Q: Which residue stands out in the site on this c-type cytochrome from Neisseria?

A: A cysteine in the motif that such cytochromes use to attach heme. It shares the site with helical surfaces and several loops.

Q: The target sequence is: MPLTAEEEAKVKAGPSKASNKEDQIKLGKAVYNANCMACHGAEGKGVEGAFPPLANSDYLKADPKRGIHAILKGLSGKITVNGKEYNSVMPAVALNDEDTANVLTYILNSFNNGGGQIHAADVAKERGK

The starting antibody Fv is: VH: QVQLVQSGGGVVQPGRSLKLSCLASGYLSSWSKMNWVKQRPGRGLEWIGRILFLYEITHYNQDFKDRFTISRDKSKNTLYLQMNSLRPEDTAVYYCARIFAYYLYDWGQGTLVTVSS VL: DIQMTQSPSTLSASVGDRVTITCKASENIYNVLSWYQQKPGKAPKLLIYGASRLQTGVPSRFSGSGSGTDFTLTISSLQPDDFATYYCGQLFDVPITFGQGTKVEVK

Predicted complex (target, then binder):
């Protein structure tokens, strides 16, 4: 379902730009709670057979760009996460580059994923492809 | 562009149940979250909970989760609030409202519920 | 839970006055703050989003400012249509919470 022009403007307006990784994590948690938590859970555990875990995710750890692509374009088809198959559809999530970077940085630094930082420029580069 | 039209209120006795309805018309994006908000007379706004329409996943304010249930009817694009074991303090106007991104953007007209013996 | 505290609770004002309402969050919510107007018997209406951005159709005499924990709604020159109750609300974290409201009434 595409966004209206007014909804697109509100997405672009987003929260404040993060000035450091710690702000990205805090702002990213707000983005997560608003857009991701309903399916993936407060602890990122997902639901076996339905919604893959974001916690300790071998899928995301192998290539953080997978997180960017999932948000920008959605996911469909079979994937394997931590040895289990998932074949649900994840629709694209209507987030600007800053919000996408913040939520992925939150995910990488939460849920036992080993850290990392995604910049808005990284998201912009992948959106341009 | 979304219009929210509410129905189902009224006067009920304590201990009884009531189901409120909120019909969404117009264009509703799949990432919209529908909410119920309570406003007692002379009191402020209190968030009850929300449902993500796409997957029917609910989140509740802990103060309400024991007695109130949020659901939807996919075929009618309708949001429901089931209120059980009603008490006099549940007397309020109940609003449905749509969150998109970070804002309560569209509001229904409100439904008055009066719980009185 | 993030607690939102508005002041004042009631404000008496005349047409033409500059009106200022404050809202304080119990923790940093960045700019994820909205202001709503409610007239008797009506639903709340979004005025300001993102702390400082005017919603479509809202007169330019309304403005919002602040970030972090301290936020302000200003009406530069009060008009008869502006006598109402105003609420701040945060959607930064669940549960969603609102200030207790500020009633702007005729002096």
């Amino acid at each position: 379902m595409p966004l209206t022009a007014e909804e697109e403007a509100k997405v672009k307006a987003g929260p404040s730009k993060a000035s450091n990784k710690e702000d990205q994590i805090k702002l990213g948690k707000a983005v997560y709670n608003a857009n991701c938590m309903a399916c993936h859970g407060a602890e990122g555990k997902g639901v076996e057979g339905a919604f893959p875990p974001l916690a300790n995710s071998d899928y995301l750890k192998a290539d953080p760009k997978r997180g960017i692509h999932a948000i920008l374009k959605g996911l469909s088809g079979k994937i394997t996460v931590n040895g289990k198959e998932y074949n649900s559809v994840m629709p694209a999530v209507a987030l600007n580059d800053e919000d996408t970077a913040n939520v992925l940085t939150y995910i990488l630094n939460s849920f036992n994923n080993g850290g990392g930082q995604i910049h808005a420029a990284d998201v912009a580069k992948e959106r341009g492809k | 562009q979304v219009q929210l039209v509410q129905s189902g209120g009224g006067v009920v006795q304590p201990g009884r149940s009531l189901k409120l309805s909120c019909l969404a018309s117009g264009y509703l994006s799949s990432w919209s979250k529908m909410n119920w908000v309570k406003q007692r007379p002379g009191r402020g706004l209190e968030w009850i909970g929300r449902i993500l329409f796409l997957y029917e996943i609910t989140h509740y304010n802990q103060d309400f989760k024991d007695r109130f249930t949020i659901s939807r009817d996919k075929s009618k694009n309708t949001l429901y609030l089931q209120m059980n074991s009603l008490r006099p303090e549940d007397t309020a106007v109940y609003y449905c409202a749509r969150i998109f991104a970070y804002y309560l953007y569209d509001w229904g007209q409100g439904t008055l519920v009066t719980v009185s013996s | 839970d993030i607690q939102m505290t508005q002041s004042p609770s009631t404000l008496s004002a005349s047409v033409g006055d500059r009106v200022t309402i404050t809202c304080k969050a119990s923790e940093n919510i960045y700019n994820v703050l909205s202001w709503y107007q409610q007239k008797p018997g009506k639903a709340p209406k979004l005025l300001i989003y993102g702390a400082s951005r005017l919603q479509t159709g809202v007169p330019s005499r309304f403005s919002g400012s602040g970030s972090g924990t301290d936020f302000t709604l200003t009406i530069s020159s009060l008009q008869p249509d502006d006598f109402a109750t105003y609420y701040c609300g945060q959607l930064f974290d669940v549960p969603i919470t609102f200030g207790q409201g500020t009633k702007v009434e005729v002096k």

How should I read the results?

A: Every structure and binding effect here is inferred by computation, and none is measured. Numbering runs sequentially along each chain. Antibody residues carry VH or VL, while bare ones, like that cysteine, C39, are the target's.

Q: What does the first step, VL Q55H in CDR-L2, do?

A: Predicted binding is essentially unchanged, so the starting design stays. Histidine keeps the glutamine's hydrogen bonds to E6 and K10, suggesting that either polar side chain can serve these charged helix residues.

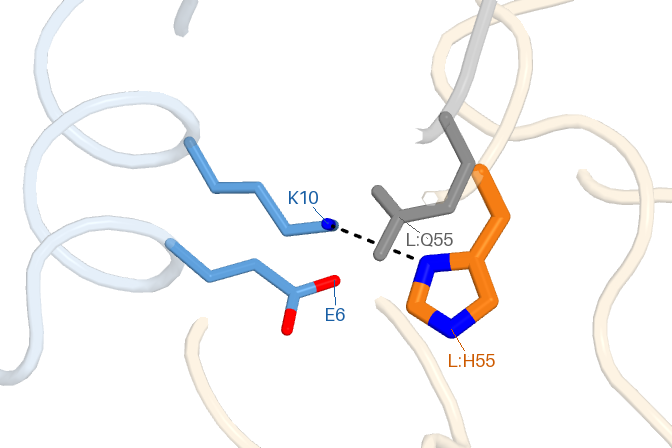
VL Q55H is shown with E6 and K10, with the old side chain gray, the new one orange and target residues blue. The close-ups each come from a single predicted structure, whose polar contacts are dashed; the discussion ignores those that don't recur across predictions.

Q: And VL Y30K, in CDR-L1?

A: It scores far below the starting design and is dropped. The tyrosine lies against D23, K26 and L27 and hydrogen-bonds to D23. With lysine, the complex cannot be modelled reliably, so its contacts are unknown. Losing the ring and bringing a positive charge near K26 could both be costly.

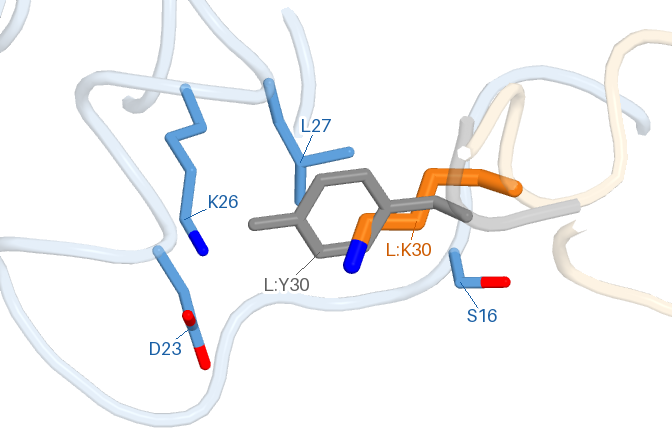
VL Y30K is shown with S16, D23, K26 and L27.

Q: What about VH I57F, in CDR-H2?

A: It scores level with the starting design and is not kept. Isoleucine touches A38 and C39, and phenylalanine also reaches F51. That extra nonpolar contact, along with new ones made by VH Y102, brings no clear gain.

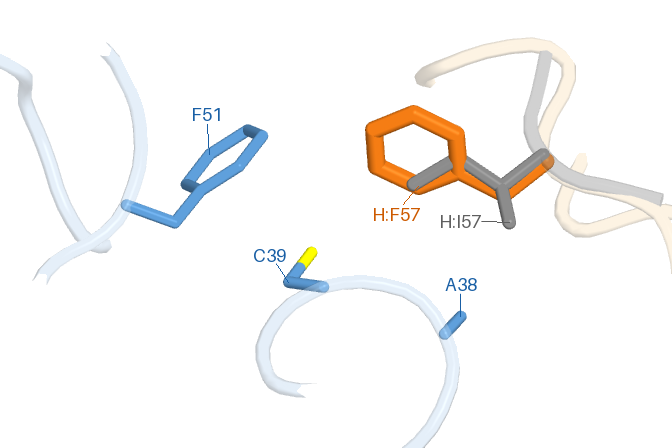
VH I57F is shown with A38, C39 and F51.

Q: How does VH W31I fare in CDR-H1?

A: Predicted binding holds steady, and the tryptophan stays. It rests on P91 and V93 and hydrogen-bonds to the A92 backbone, whereas isoleucine only grazes P91. New contacts elsewhere, including VH L52 with A38 and VH I57 with F51, may compensate.

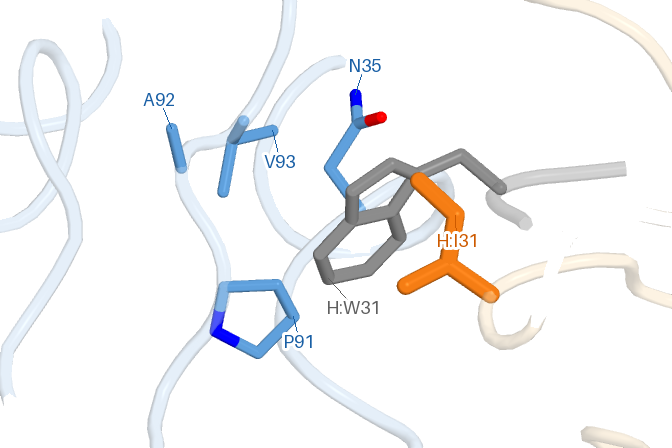
VH W31I is shown with N35, P91, A92 and V93.

Q: What if VH F100P and VH Y105R enter CDR-H3 together?

A: The pair is predicted to destabilize the complex severely and is discarded. VH F100 covers L3, E7 and V11, while VH Y105 meets E6 and K10, with a hydrogen bond to E6. No dependable binding arrangement emerges for the variant. Proline may distort the loop and arginine may repel K10, but this step cannot separate their effects.

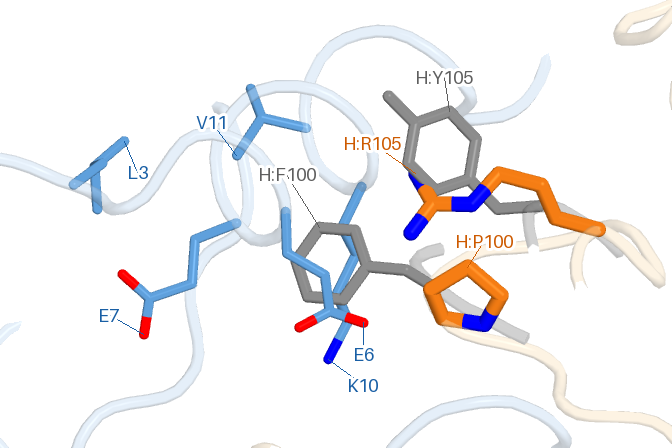
VH F100P and VH Y105R are shown with L3, E6, E7, K10 and V11.

Q: What happens with VL Y30F?

A: It is predicted to bind more tightly and becomes the best design so far. Phenylalanine gives up the hydrogen bond to D23 but still lies along D23, K26 and L27, and VH Y102 gains contact with V31 and A34. The ring appears to be what matters, perhaps because it covers the leucine and the hydrocarbon stretch of the lysine.

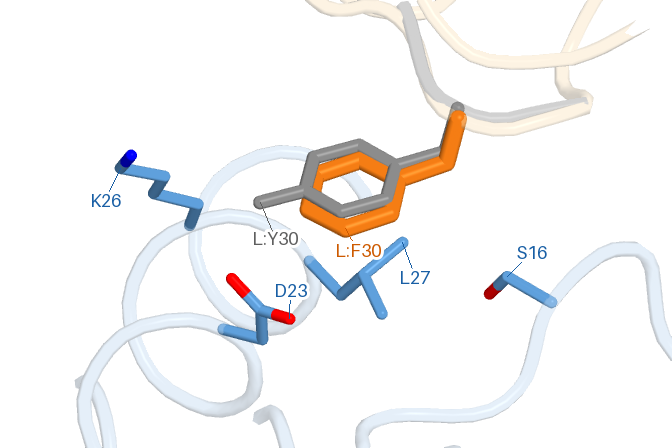
VL Y30F is shown with S16, D23, K26 and L27.

Q: And VL F30I at that same position?

A: Predicted binding is reduced, so phenylalanine remains. Isoleucine keeps only L27, and VL F92 loses its own contact with that leucine. A new salt bridge between VL D93 and K29 does not make up the difference. Being hydrophobic seems insufficient here without the breadth of a ring.

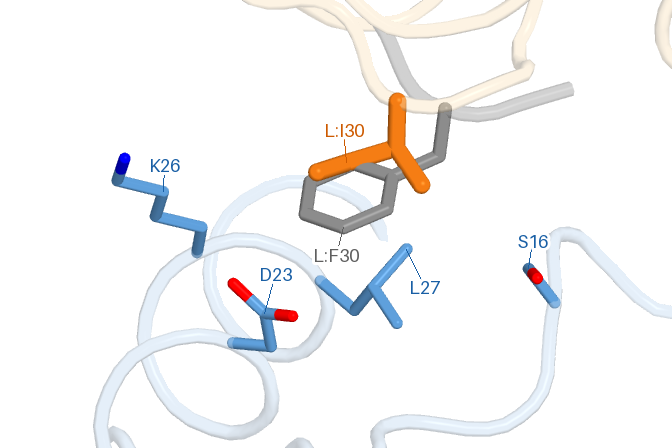
VL F30I is shown with S16, D23, K26 and L27.

Q: How does VL D93P, in CDR-L3, compare?

A: It scores below the best design so far and is set aside. Aspartate hydrogen-bonds to N33, while proline has no polar side-chain group and merely brushes it. Across the interface, VH Y27 also lets go of P2 and T4, so the cost may extend beyond one bond.

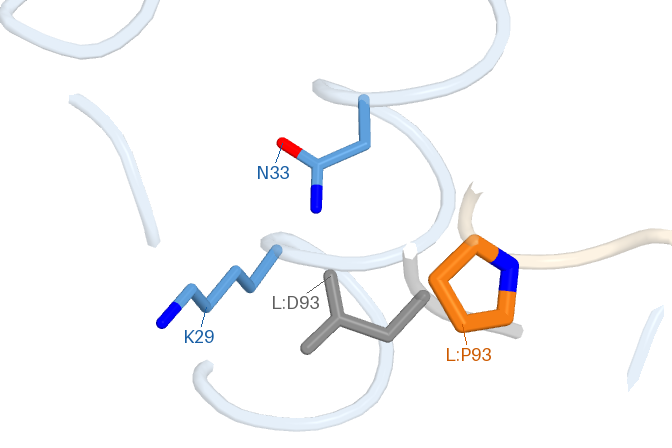
VL D93P is shown with K29 and N33.

Q: What comes of VH A101Q, in CDR-H3?

A: This substitution is predicted to strengthen binding and is carried forward with VL F30. Alanine makes only a glancing contact with A34, but glutamine extends to V11. The longer side chain probably fills space that a methyl group leaves open.

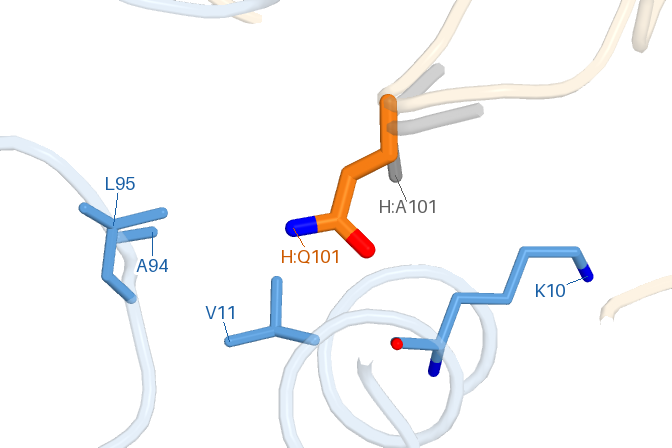
VH A101Q is shown with K10, V11, A94 and L95.

Q: What about combining VH Y105V with VL V32F?

A: Predicted binding is improved, and both join the best design so far. At VH 105, valine gives up the tyrosine's hydrogen bond to E6 and scarcely reaches K10. At VL 32 in CDR-L1, a faint touch on P15 becomes a ring set against P15, L27 and A30. That nonpolar patch plausibly suits phenylalanine, but neither substitution is tried alone, so neither can take the credit.

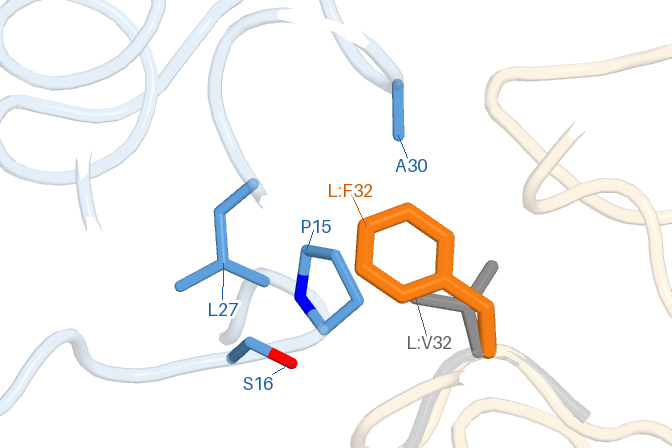
VH Y105V and VL V32F are shown with P15, S16, L27 and A30.

Q: What does VH Y55P do in CDR-H2?

A: It is predicted to weaken binding, and the tyrosine is retained. Both residues contact C39 and F51, but proline cannot make the hydrogen bond to the V89 backbone. That loss is a likely cause, though proline may also reshape the loop.

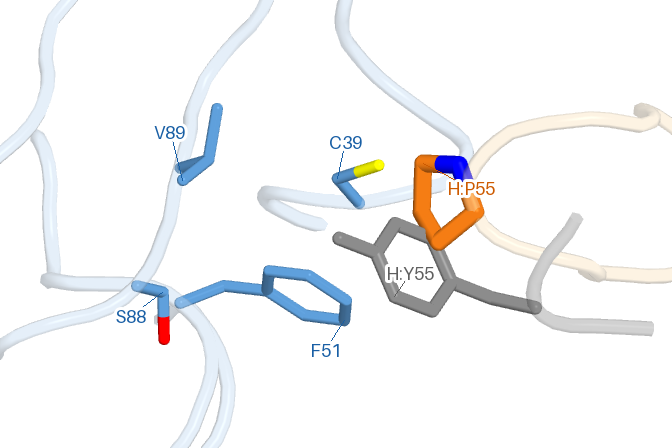
VH Y55P is shown with C39, F51, S88 and V89.

Q: And proline in CDR-H1, with VH S30P?

A: Predicted binding stays about the same, and the substitution is not adopted. By this stage the serine has no stable contact with the target, and proline makes none either, which may explain the tolerance.

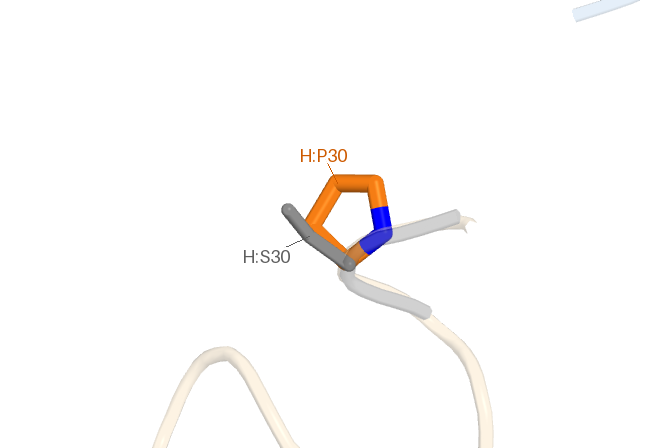
VH S30P is shown with no target residue near enough to draw.

Q: How does VH Q101M turn out?

A: It scores on a par with the best design so far, so glutamine stays. Methionine keeps V11 and adds K10, while VH H59 loses A38. Since both long side chains do similarly, reach probably matters more here than the amide group.

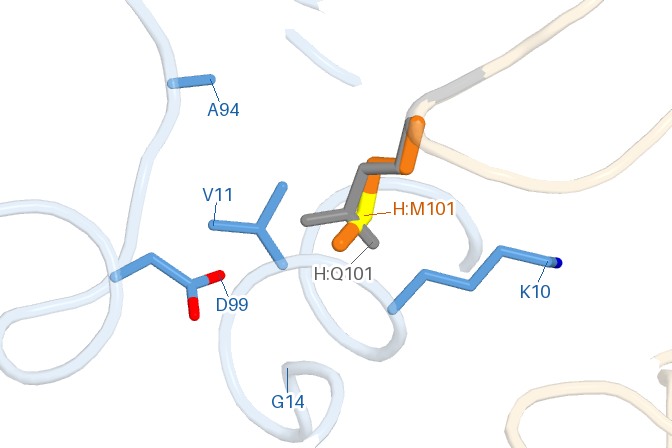
VH Q101M is shown with K10, V11, G14, A94 and D99.

Q: What is the effect of VH I57K?

A: Predicted binding shows no clear shift, and isoleucine remains. It now touches A38, C39 and F51, whereas lysine keeps only A38. The contacts do not explain why this costs so little, but with phenylalanine also neutral, the position looks permissive.

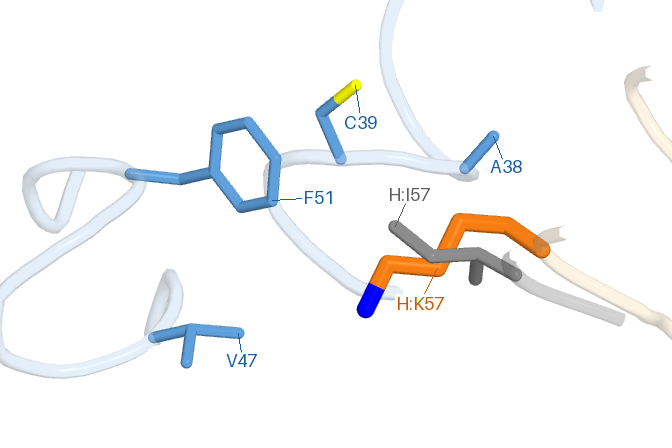
VH I57K is shown with A38, C39, V47 and F51.

Q: Which design is best overall?

A: The one carrying VL Y30F, VL V32F, VH A101Q and VH Y105V. It scores far above the start, and its interface is modelled with confidence.

Its sequence is: VH: QVQLVQSGGGVVQPGRSLKLSCLASGYLSSWSKMNWVKQRPGRGLEWIGRILFLYEITHYNQDFKDRFTISRDKSKNTLYLQMNSLRPEDTAVYYCARIFQYYLVDWGQGTLVTVSS VL: DIQMTQSPSTLSASVGDRVTITCKASENIFNFLSWYQQKPGKAPKLLIYGASRLQTGVPSRFSGSGSGTDFTLTISSLQPDDFATYYCGQLFDVPITFGQGTKVEVK

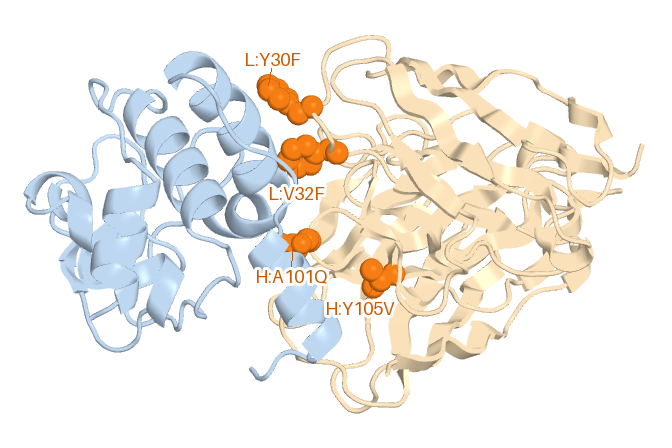
The final complex is shown with the target pale blue, the binder pale orange and the side chains that differ from the start as orange spheres.

Q: So what does this target want from a binder?

A: The predictions favor an aromatic ring at VL 30 across D23, K26 and L27, with phenylalanine ahead of tyrosine. They favor a long side chain at VH 101 reaching V11, either glutamine or methionine. VL F32, over P15, L27 and A30, is supported only together with VH V105. Two polar contacts look worth keeping, VH Y55 to the V89 backbone beside C39 and F51, and VL D93 to N33, although each is compared only with proline.

The final model also has VH F100 against L3, E7, K10 and V11, a salt bridge from VH R98 to E7, and hydrogen bonds from VH K33 and VH R50 to the backbones of A34 and N33, though no step isolates their worth. VH 30, VH 31, VH 57 and VL 55 tolerate the substitutions tried. The predictions argue against lysine or isoleucine at VL 30, proline at VH 55 or VL 93, and VH F100P combined with VH Y105R.